Q: What is the target, and where does the binder sit on it?

A: The target is a bacterial rRNA maturation factor. The site consists mostly of loops, flanked by parts of helices, and mixes exposed hydrophobic side chains with acidic ones.

Q: Here is the target sequence: MIKVLVTKQSNYPVKVPAIKKKLADFFTQKGIVSDAEVTVAIVGEKKMKEIGAKYLKDGKLHNVLSFVAEDVKGKFVYPPDDKIRLGEIIVCYPVAVKESIEEGVLIDERVYELIEHGALHLLGFHHEDQV

And here is the starting design, a 79-residue minibinder: QDPFLRALRSVLRGLREAARSGRLTARGLRRFARYLRRKFDEYVRREGAEAARVQRVLLERYLRQIERSAEQLAEEERQ

Predicted structure:
């Protein structure tokens, strides 16, 4: 029903099957009971800075960012299928590691916390309820 | 099954088919946008505004994309 695509730079050791299951369950719980797709990208610091500079113009290193098609426009590209596109969540793995140490939580827990924060943003929910 | 999400997917199929057939026009895009708005209003009447929170976010995102494309096509058609 909900397809979670996970891409990652390098050999970052994330639990891809767990991410897919948890995030699909999260969206279903929030009312996405349709054929839909979301992308999760696990990136390094250099790529995250590039994304922040290009799309946010702030030059900052972010732990997580999320985008919908309207955030990255150019021309509206007509859909290749009838799937609902929820957007893209981008997590900086090195920042997630640093934060997991600072917060005293497991790295995989912090990575998913950031993914869920991005997912809430994609649904127009709480900016201030961030992990 | 969510009747608004079903209507949204129907519009996505219609957009794809019109684009592939070379039949996509500004008027057609605006007709899709009006259809989606009507289906969302029907959904809100049945379920209430709070229950339709996520559907509203999706509606607004897809409407902005459709309406922007309609504006671009209208400009091209005037050329």
């Amino acid at each position: 029903m909900i397809k979670v695509l996970v891409t990652k730079q390098s050999n970052y050791p994330v639990k891809v099957p767990a991410i897919k299951k948890k995030l699909a369950d999260f969206f279903t719980q929030k009312g996405i009971v349709s054929d839909a797709e979301v992308t999760v990208a696990i990136v390094g610091e250099k790529k995250m800075k590039e994304i922040g500079a290009k799309y946010l113009k702030d030059g900052k290193l972010h732990n997580v960012l999320s985008f919908v098609a309207e955030d990255v426009k150019g021309k509206f590209v007509y859909p290749p299928d009838d799937k609902i596109r929820l957007g893209e969540i981008i997590v900086c793995y090195p920042v997630a590691v640093k934060e997991s140490i600072e917060e005293g939580v497991l790295i995989d827990e912090r990575v998913y916390e950031l993914i869920e924060h991005g997912a809430l943003h994609l649904l127009g929910f709480h900016h201030e309820d961030q992990v | 099954q969510d009747p608004f999400l079903r209507a949204l997917r129907s519009v996505l199929r219609g957009l794809r088919e019109a684009a592939r057939s070379g039949r996509l026009t500004a008027r057609g895009l605006r007709r899709f946008a009006r259809y989606l708005r009507r289906k969302f209003d029907e959904y809100v009447r049945r379920e209430g505004a709070e229950a339709a929170r996520v559907q509203r976010v999706l509606l607004e995102r897809y409407l902005r994309q459709i309406e922007r494309s309609a504006e671009q096509l209208a400009e091209e058609e005037r050329q």

How do they fit together?

A: The structures and binding effects are all model predictions, so experiments might show something different. Binder helix 1 runs along the target loop from Y78 to I84 and also meets target S34 and D35. Binder helix 3 reaches from target L123 and F125 across to V68, E70 and F76. Each step mutates the current lead, the best design so far.

Q: What does R6F do?

A: Binder R6, in helix 1, has no lasting contact with the target. The mutation is computed to be favorable and enters the current lead. The phenylalanine has no stable partner either, so the contacts don't explain the gain.

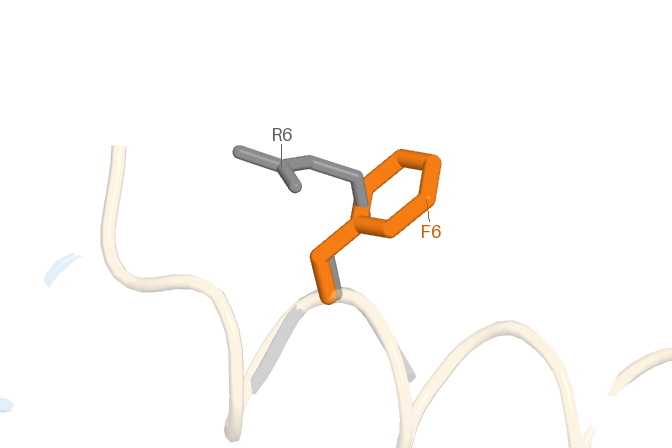
R6F is shown with no target residue near enough to draw; close-ups color the old side chain gray, the new one orange and target residues blue. The close-ups each come from a single predicted structure, whose polar contacts are dashed; the text goes by what most predictions agree on, which may be fewer bonds.

Q: And the same substitution a turn along, R9F?

A: Binder R9 lies against target D35 and I84, forms salt bridges with D35 and D82, and hydrogen-bonds to the D82 backbone. Predicted binding is much weaker, so R9 stays. No reliable bound arrangement emerges, probably because a bulky ring with no hydrogen-bond donor suits this acidic spot poorly.

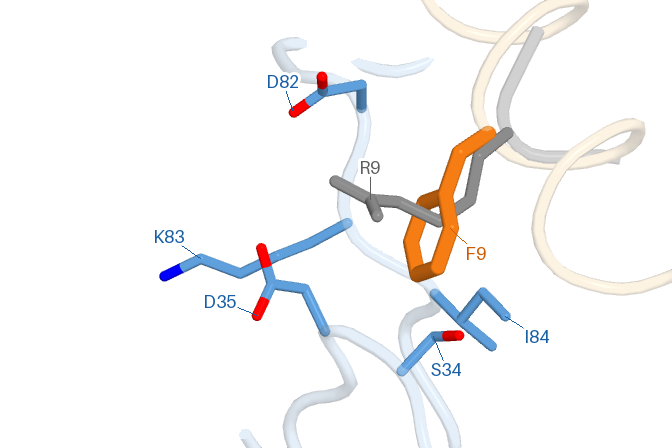
R9F is shown with target S34, D35, D82 and I84.

Q: What about V57L?

A: Binder V57, in helix 3, rests on target L123. The calculation strongly disfavors leucine, and valine is kept. L57 still touches L123, so the contacts offer no clear cause; the longer side chain may fit the space less well.

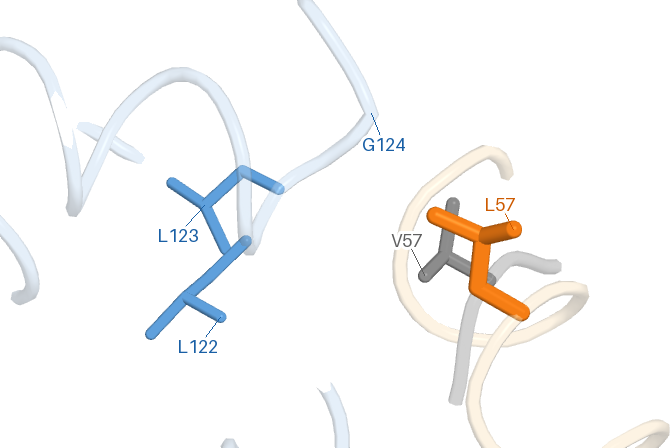
V57L appears beside target L122, L123 and G124.

Q: How do L24Y and R64H fare together?

A: Binder L24, in a loop, touches target Y78, while R64 in helix 3 forms a salt bridge with target E70. Predicted binding is about the same, and neither is adopted. Y24 still meets Y78, H64 has no steady partner, and binder R68 gains a hydrogen bond to the target G74 backbone. That gain may offset the lost bridge.

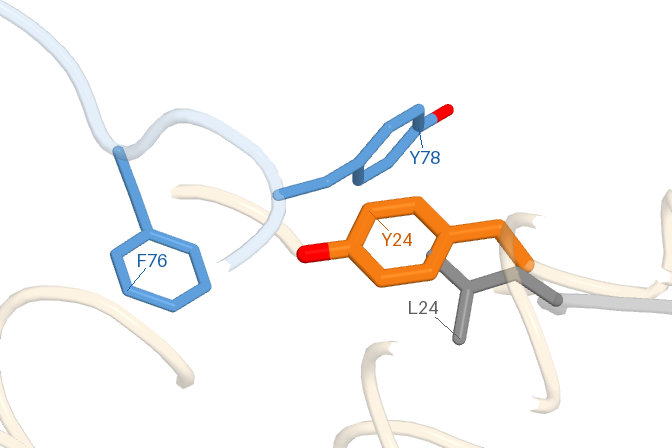
L24Y is shown with target F76 and Y78.

Q: What happens with R61K?

A: Binder R61, in helix 3, lies against target V68 and hydrogen-bonds to the backbone of target L122. The modelled interaction gets weaker, so arginine remains. Lysine keeps the V68 contact but loses the hydrogen bond, suggesting that arginine's reach and guanidinium group matter beyond its charge.

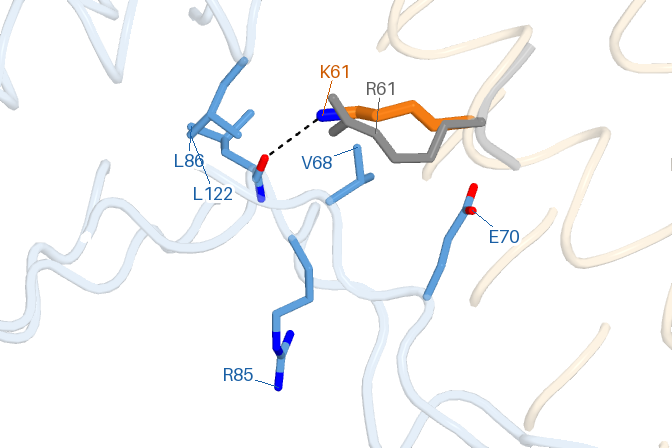
R61K appears among target V68, E70, R85 and L122.

Q: What about R9N?

A: Binder R9 still pairs with target D35 and D82 and leans on I84. Predicted binding is stronger with asparagine, which joins F6 in the current lead. The salt bridges go, but N9 hydrogen-bonds to target S34 and the backbones of D35 and D82 while still touching I84. Binder L12 shifts from target P79 toward I84, and binder L15 and Y62 pick up target F76. A short amide seems to match these polar groups better than a long charged chain.

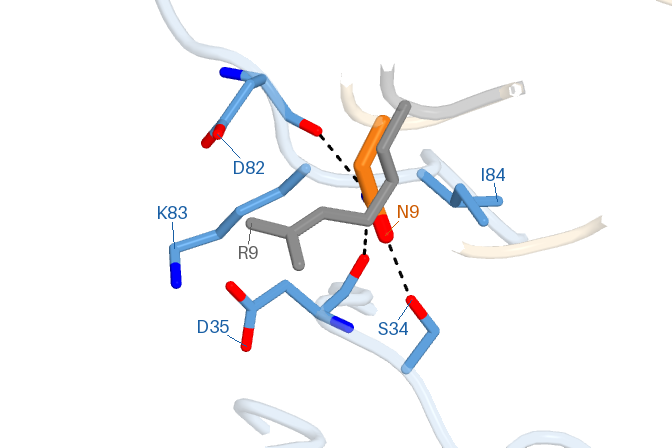
R9N is shown with target S34, D35, D82 and I84.

Q: And R53N with S69F?

A: In binder helix 3, R53 rests on target F125 and S69 hydrogen-bonds to the target F76 backbone. The pair is computed to be strongly unfavorable and is dropped. N53 makes no lasting contact. F69 trades the hydrogen bond for packing against target F76 and Y78, while binder L15 and Y62 lose F76. The new ring may displace them, though either mutation could be responsible.

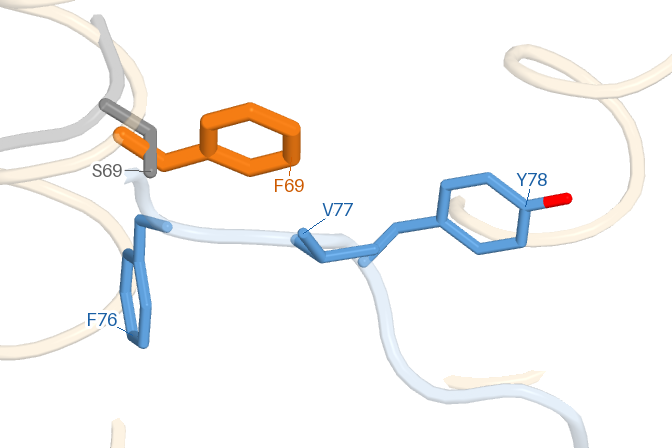
S69F appears beside target F76, V77 and Y78.

Q: What does the charge reversal R20E do?

A: Binder R20, in helix 1, has no regular target partner. The modelled interaction is essentially unchanged, and the current lead stands. Binder L12 regains target P79, but E20 makes no stable contact, which probably explains why its charge matters little.

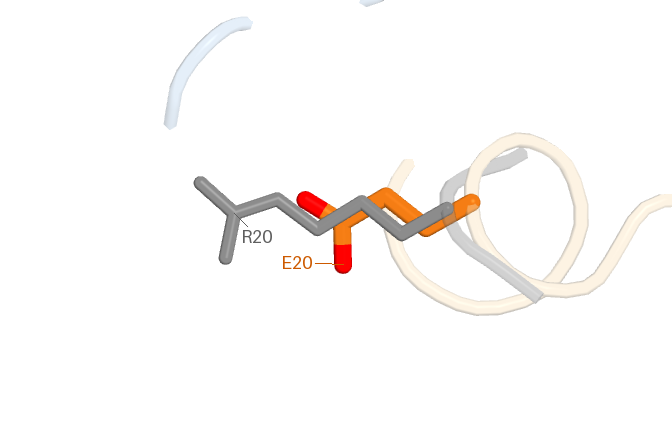
R20E is shown with no target residue close enough to draw.

Q: How about R53M with R61K?

A: Binder R53 touches target F125, and R61 engages target V68 and the L122 backbone. Predicted binding is far weaker, so both arginines stay. M53 only grazes target L123, while K61 keeps V68 and bonds to the target R85 backbone instead. Binder L15 and Y62 lose target F76. R61K alone costs less, hinting that R53M adds harm, though that comparison involves an earlier lead.

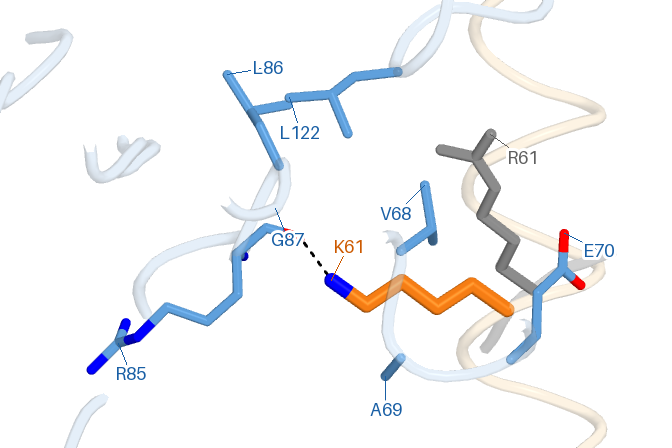
R61K is shown with target V68, R85, L86 and L122.

Q: What comes of R16L and I66F?

A: Binder R16, in helix 1, lies along target P80 and D81, and I66 in helix 3 just brushes target F76. This combination is heavily disfavored by the calculation and set aside. L16 keeps both partners and F66 settles against F76, but binder N9 loses its hydrogen bond to target S34. Removing a positive charge near the acidic loop may hurt, although the two effects can't be separated.

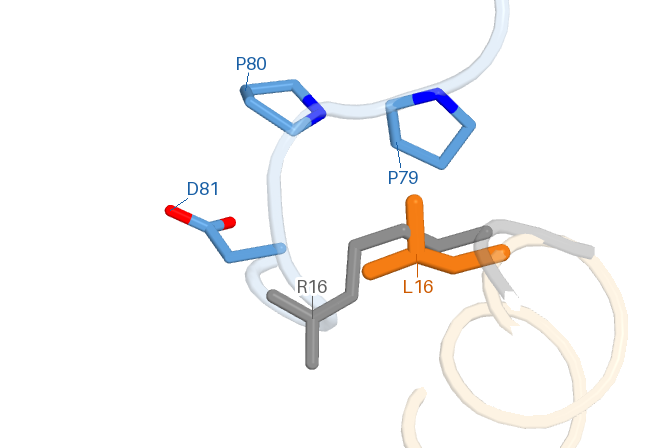
R16L appears beside target P79, P80 and D81.

Q: And Q55I with R61M?

A: In binder helix 3, Q55 hardly reaches target G31, while R61 contacts target V68 and the L122 backbone. The modelled interaction gets much weaker, and neither is kept. The binder can no longer be placed with confidence. Methionine cannot donate arginine's hydrogen bond, a plausible cause, but Q55I may contribute.

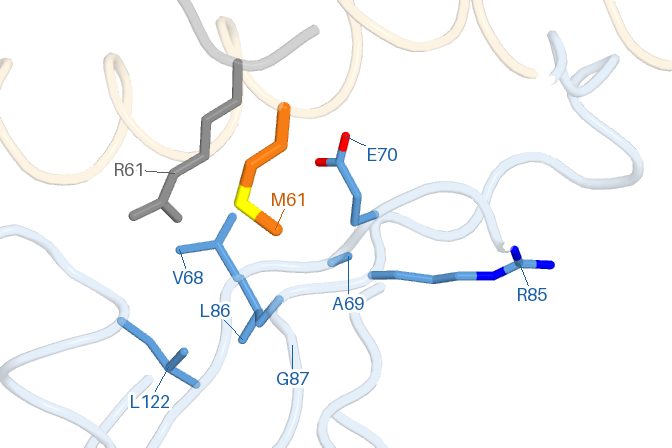
R61M is shown among target V68, E70, R85 and L122.

Q: What does L12K do?

A: Binder L12, in helix 1, sits against target D82 and I84. Lysine is computed to be highly unfavorable, so leucine stays. K12 touches D82 and bonds to its backbone, but the binder shifts. Binder L5, L8 and K12 all lack contact with target I84, and N9 loses target S34. New contacts, including a salt bridge from binder R16 to target D82, apparently cannot make up for disrupting the hydrophobic cluster around I84.

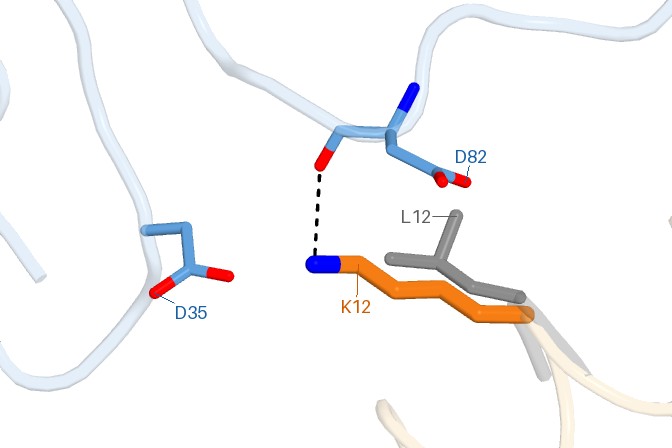
L12K is shown with target D35 and D82, with the old binder laid onto the new pose.

Q: What about L8M?

A: Binder L8, in helix 1, also rests on target I84. Predicted binding is much weaker, and the mutation is discarded. There is no trustworthy bound structure to inspect, but branched leucine may fit against I84 in a way that flexible methionine cannot.

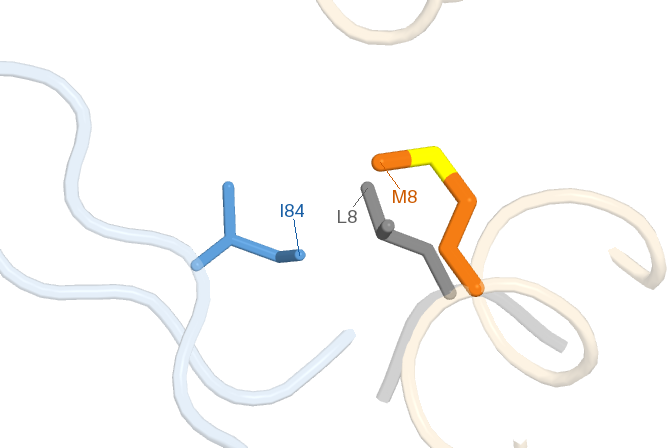
L8M appears beside target I84.

Q: How does N9Q fare?

A: Binder N9 hydrogen-bonds to target S34 and the D35 and D82 backbones, and touches I84. Glutamine is strongly disfavored by the calculation, so N9 remains. Q9 keeps only the D82 bond and the I84 contact. Binder L12 picks up target P79, but binder L15, Y62 and S69 lose contacts with target F76. The extra methylene probably puts the amide out of register with its partners.

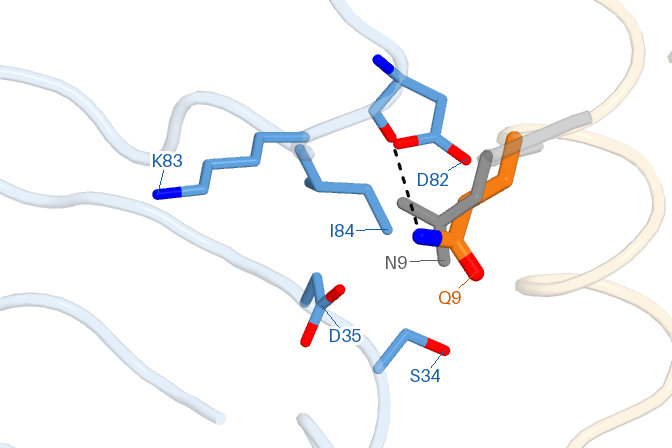
N9Q is shown with target S34, D35, D82 and I84.

Q: And R53V with L58K?

A: In binder helix 3, R53 meets target F125 and L58 meets target I84. The modelled interaction gets far weaker, leaving the current lead as it is. No dependable pose is found. Burying a charge beside I84 is a likely cause, though the change at position 53 could also matter.

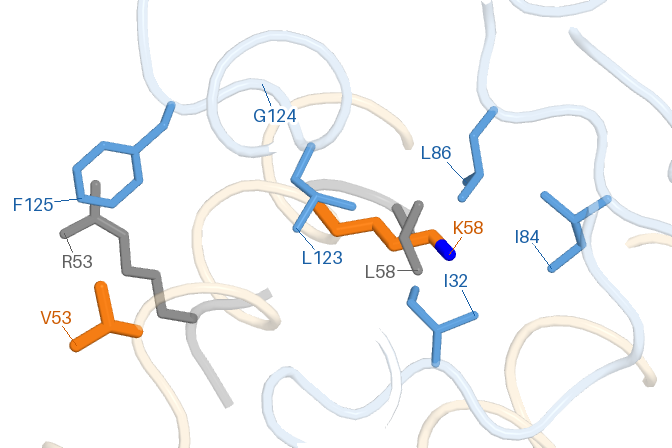
L58K and R53V appear with target I32, I84, L123 and F125.

Q: What happens with R16M?

A: Binder R16 lies along target P80 and D81. The mutation is computed to be very unfavorable and is not kept. The binder's placement becomes uncertain. As in the step containing R16L, a nonpolar replacement may lack the charge or hydrogen bonding that suits this acidic loop.

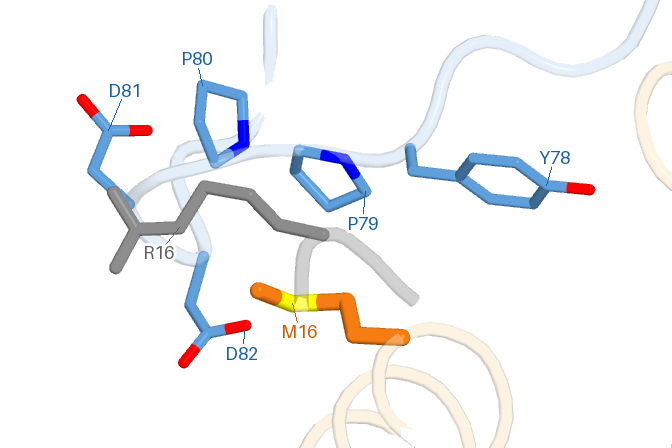
R16M is shown with target P79, P80, D81 and D82.

Q: What about P3H with L15I?

A: In binder helix 1, P3 has no stable target contact and L15 touches target F76. Predicted binding is stronger, and both enter the current lead. H3 has no steady partner, while I15 meets target P79 as well as F76. Binder F6 takes over from L5 against target S34. Isoleucine's shape may fit the loop better, but replacing proline could also adjust the start of the helix, so neither earns sole credit.

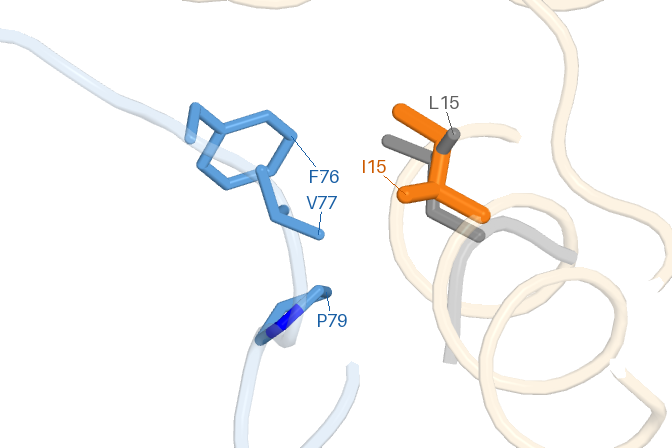
L15I appears beside target F76, V77 and P79.

Q: And D2L with R61L?

A: Binder D2, in the opening loop, only skims target G31 and V33, while R61 engages target V68 and the L122 backbone. The calculation strongly disfavors the pair, and it is dropped. No convincing complex is predicted. Leucine cannot supply the hydrogen bond to L122, which fits the other replacements of R61, though D2L's share is unknown.

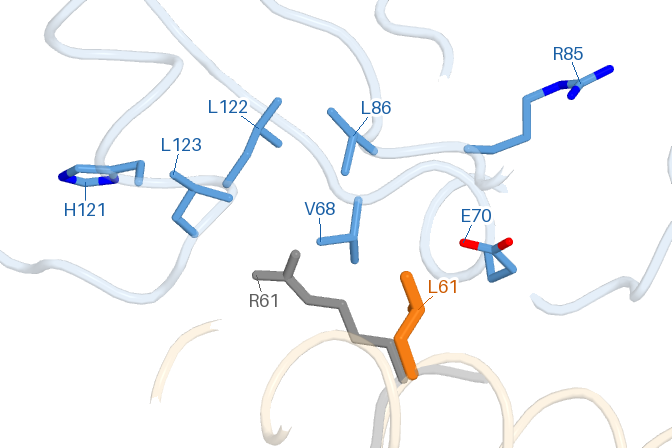
R61L is shown among target V68, R85, L122 and L123.

Q: Which design comes out best overall?

A: The one carrying P3H, R6F, R9N and L15I, whose predicted binding is far stronger than the starting design's, with a confidently modelled interface. Its sequence is: QDHFLFALNSVLRGIREAARSGRLTARGLRRFARYLRRKFDEYVRREGAEAARVQRVLLERYLRQIERSAEQLAEEERQ

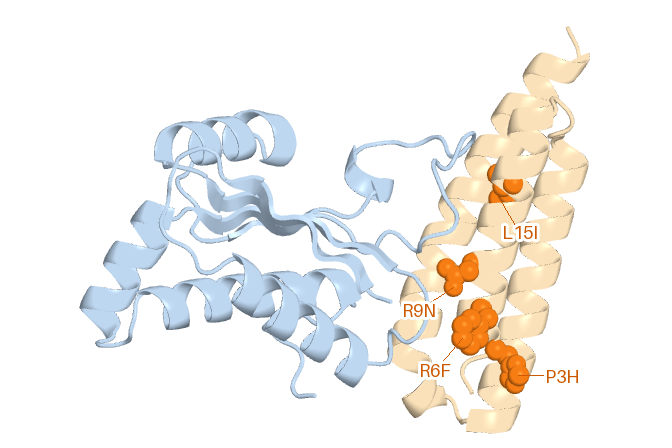
The final complex is shown with the target pale blue, the binder pale orange and the side chains that differ from the start as orange spheres.

Q: What does this target want from a binder?

A: The predictions favor a hydrophobic cluster around target I84, made by binder L5, L8, L12 and L58, with a compact valine at binder position 57 against target L123. They also favor keeping target F76 covered, as binder I15, Y62 and S69 help to do.

Polar contacts appear to need precise reach. Binder position 9 does best with asparagine, bonding to target S34 and the nearby backbone. Arginine is preferred at binder position 61, reaching the target L122 backbone, and at 16, beside target P80 and D81. Binder R53 against target F125 looks worth keeping too, though it is only ever changed in pairs.

The predictions argue against lysine in the I84 cluster, nonpolar replacements at binder positions 9, 16 and 61, and even the conservative mutations L8M, V57L and N9Q. Binder positions 20, 24 and 64 seem more tolerant, at least of the substitutions tried.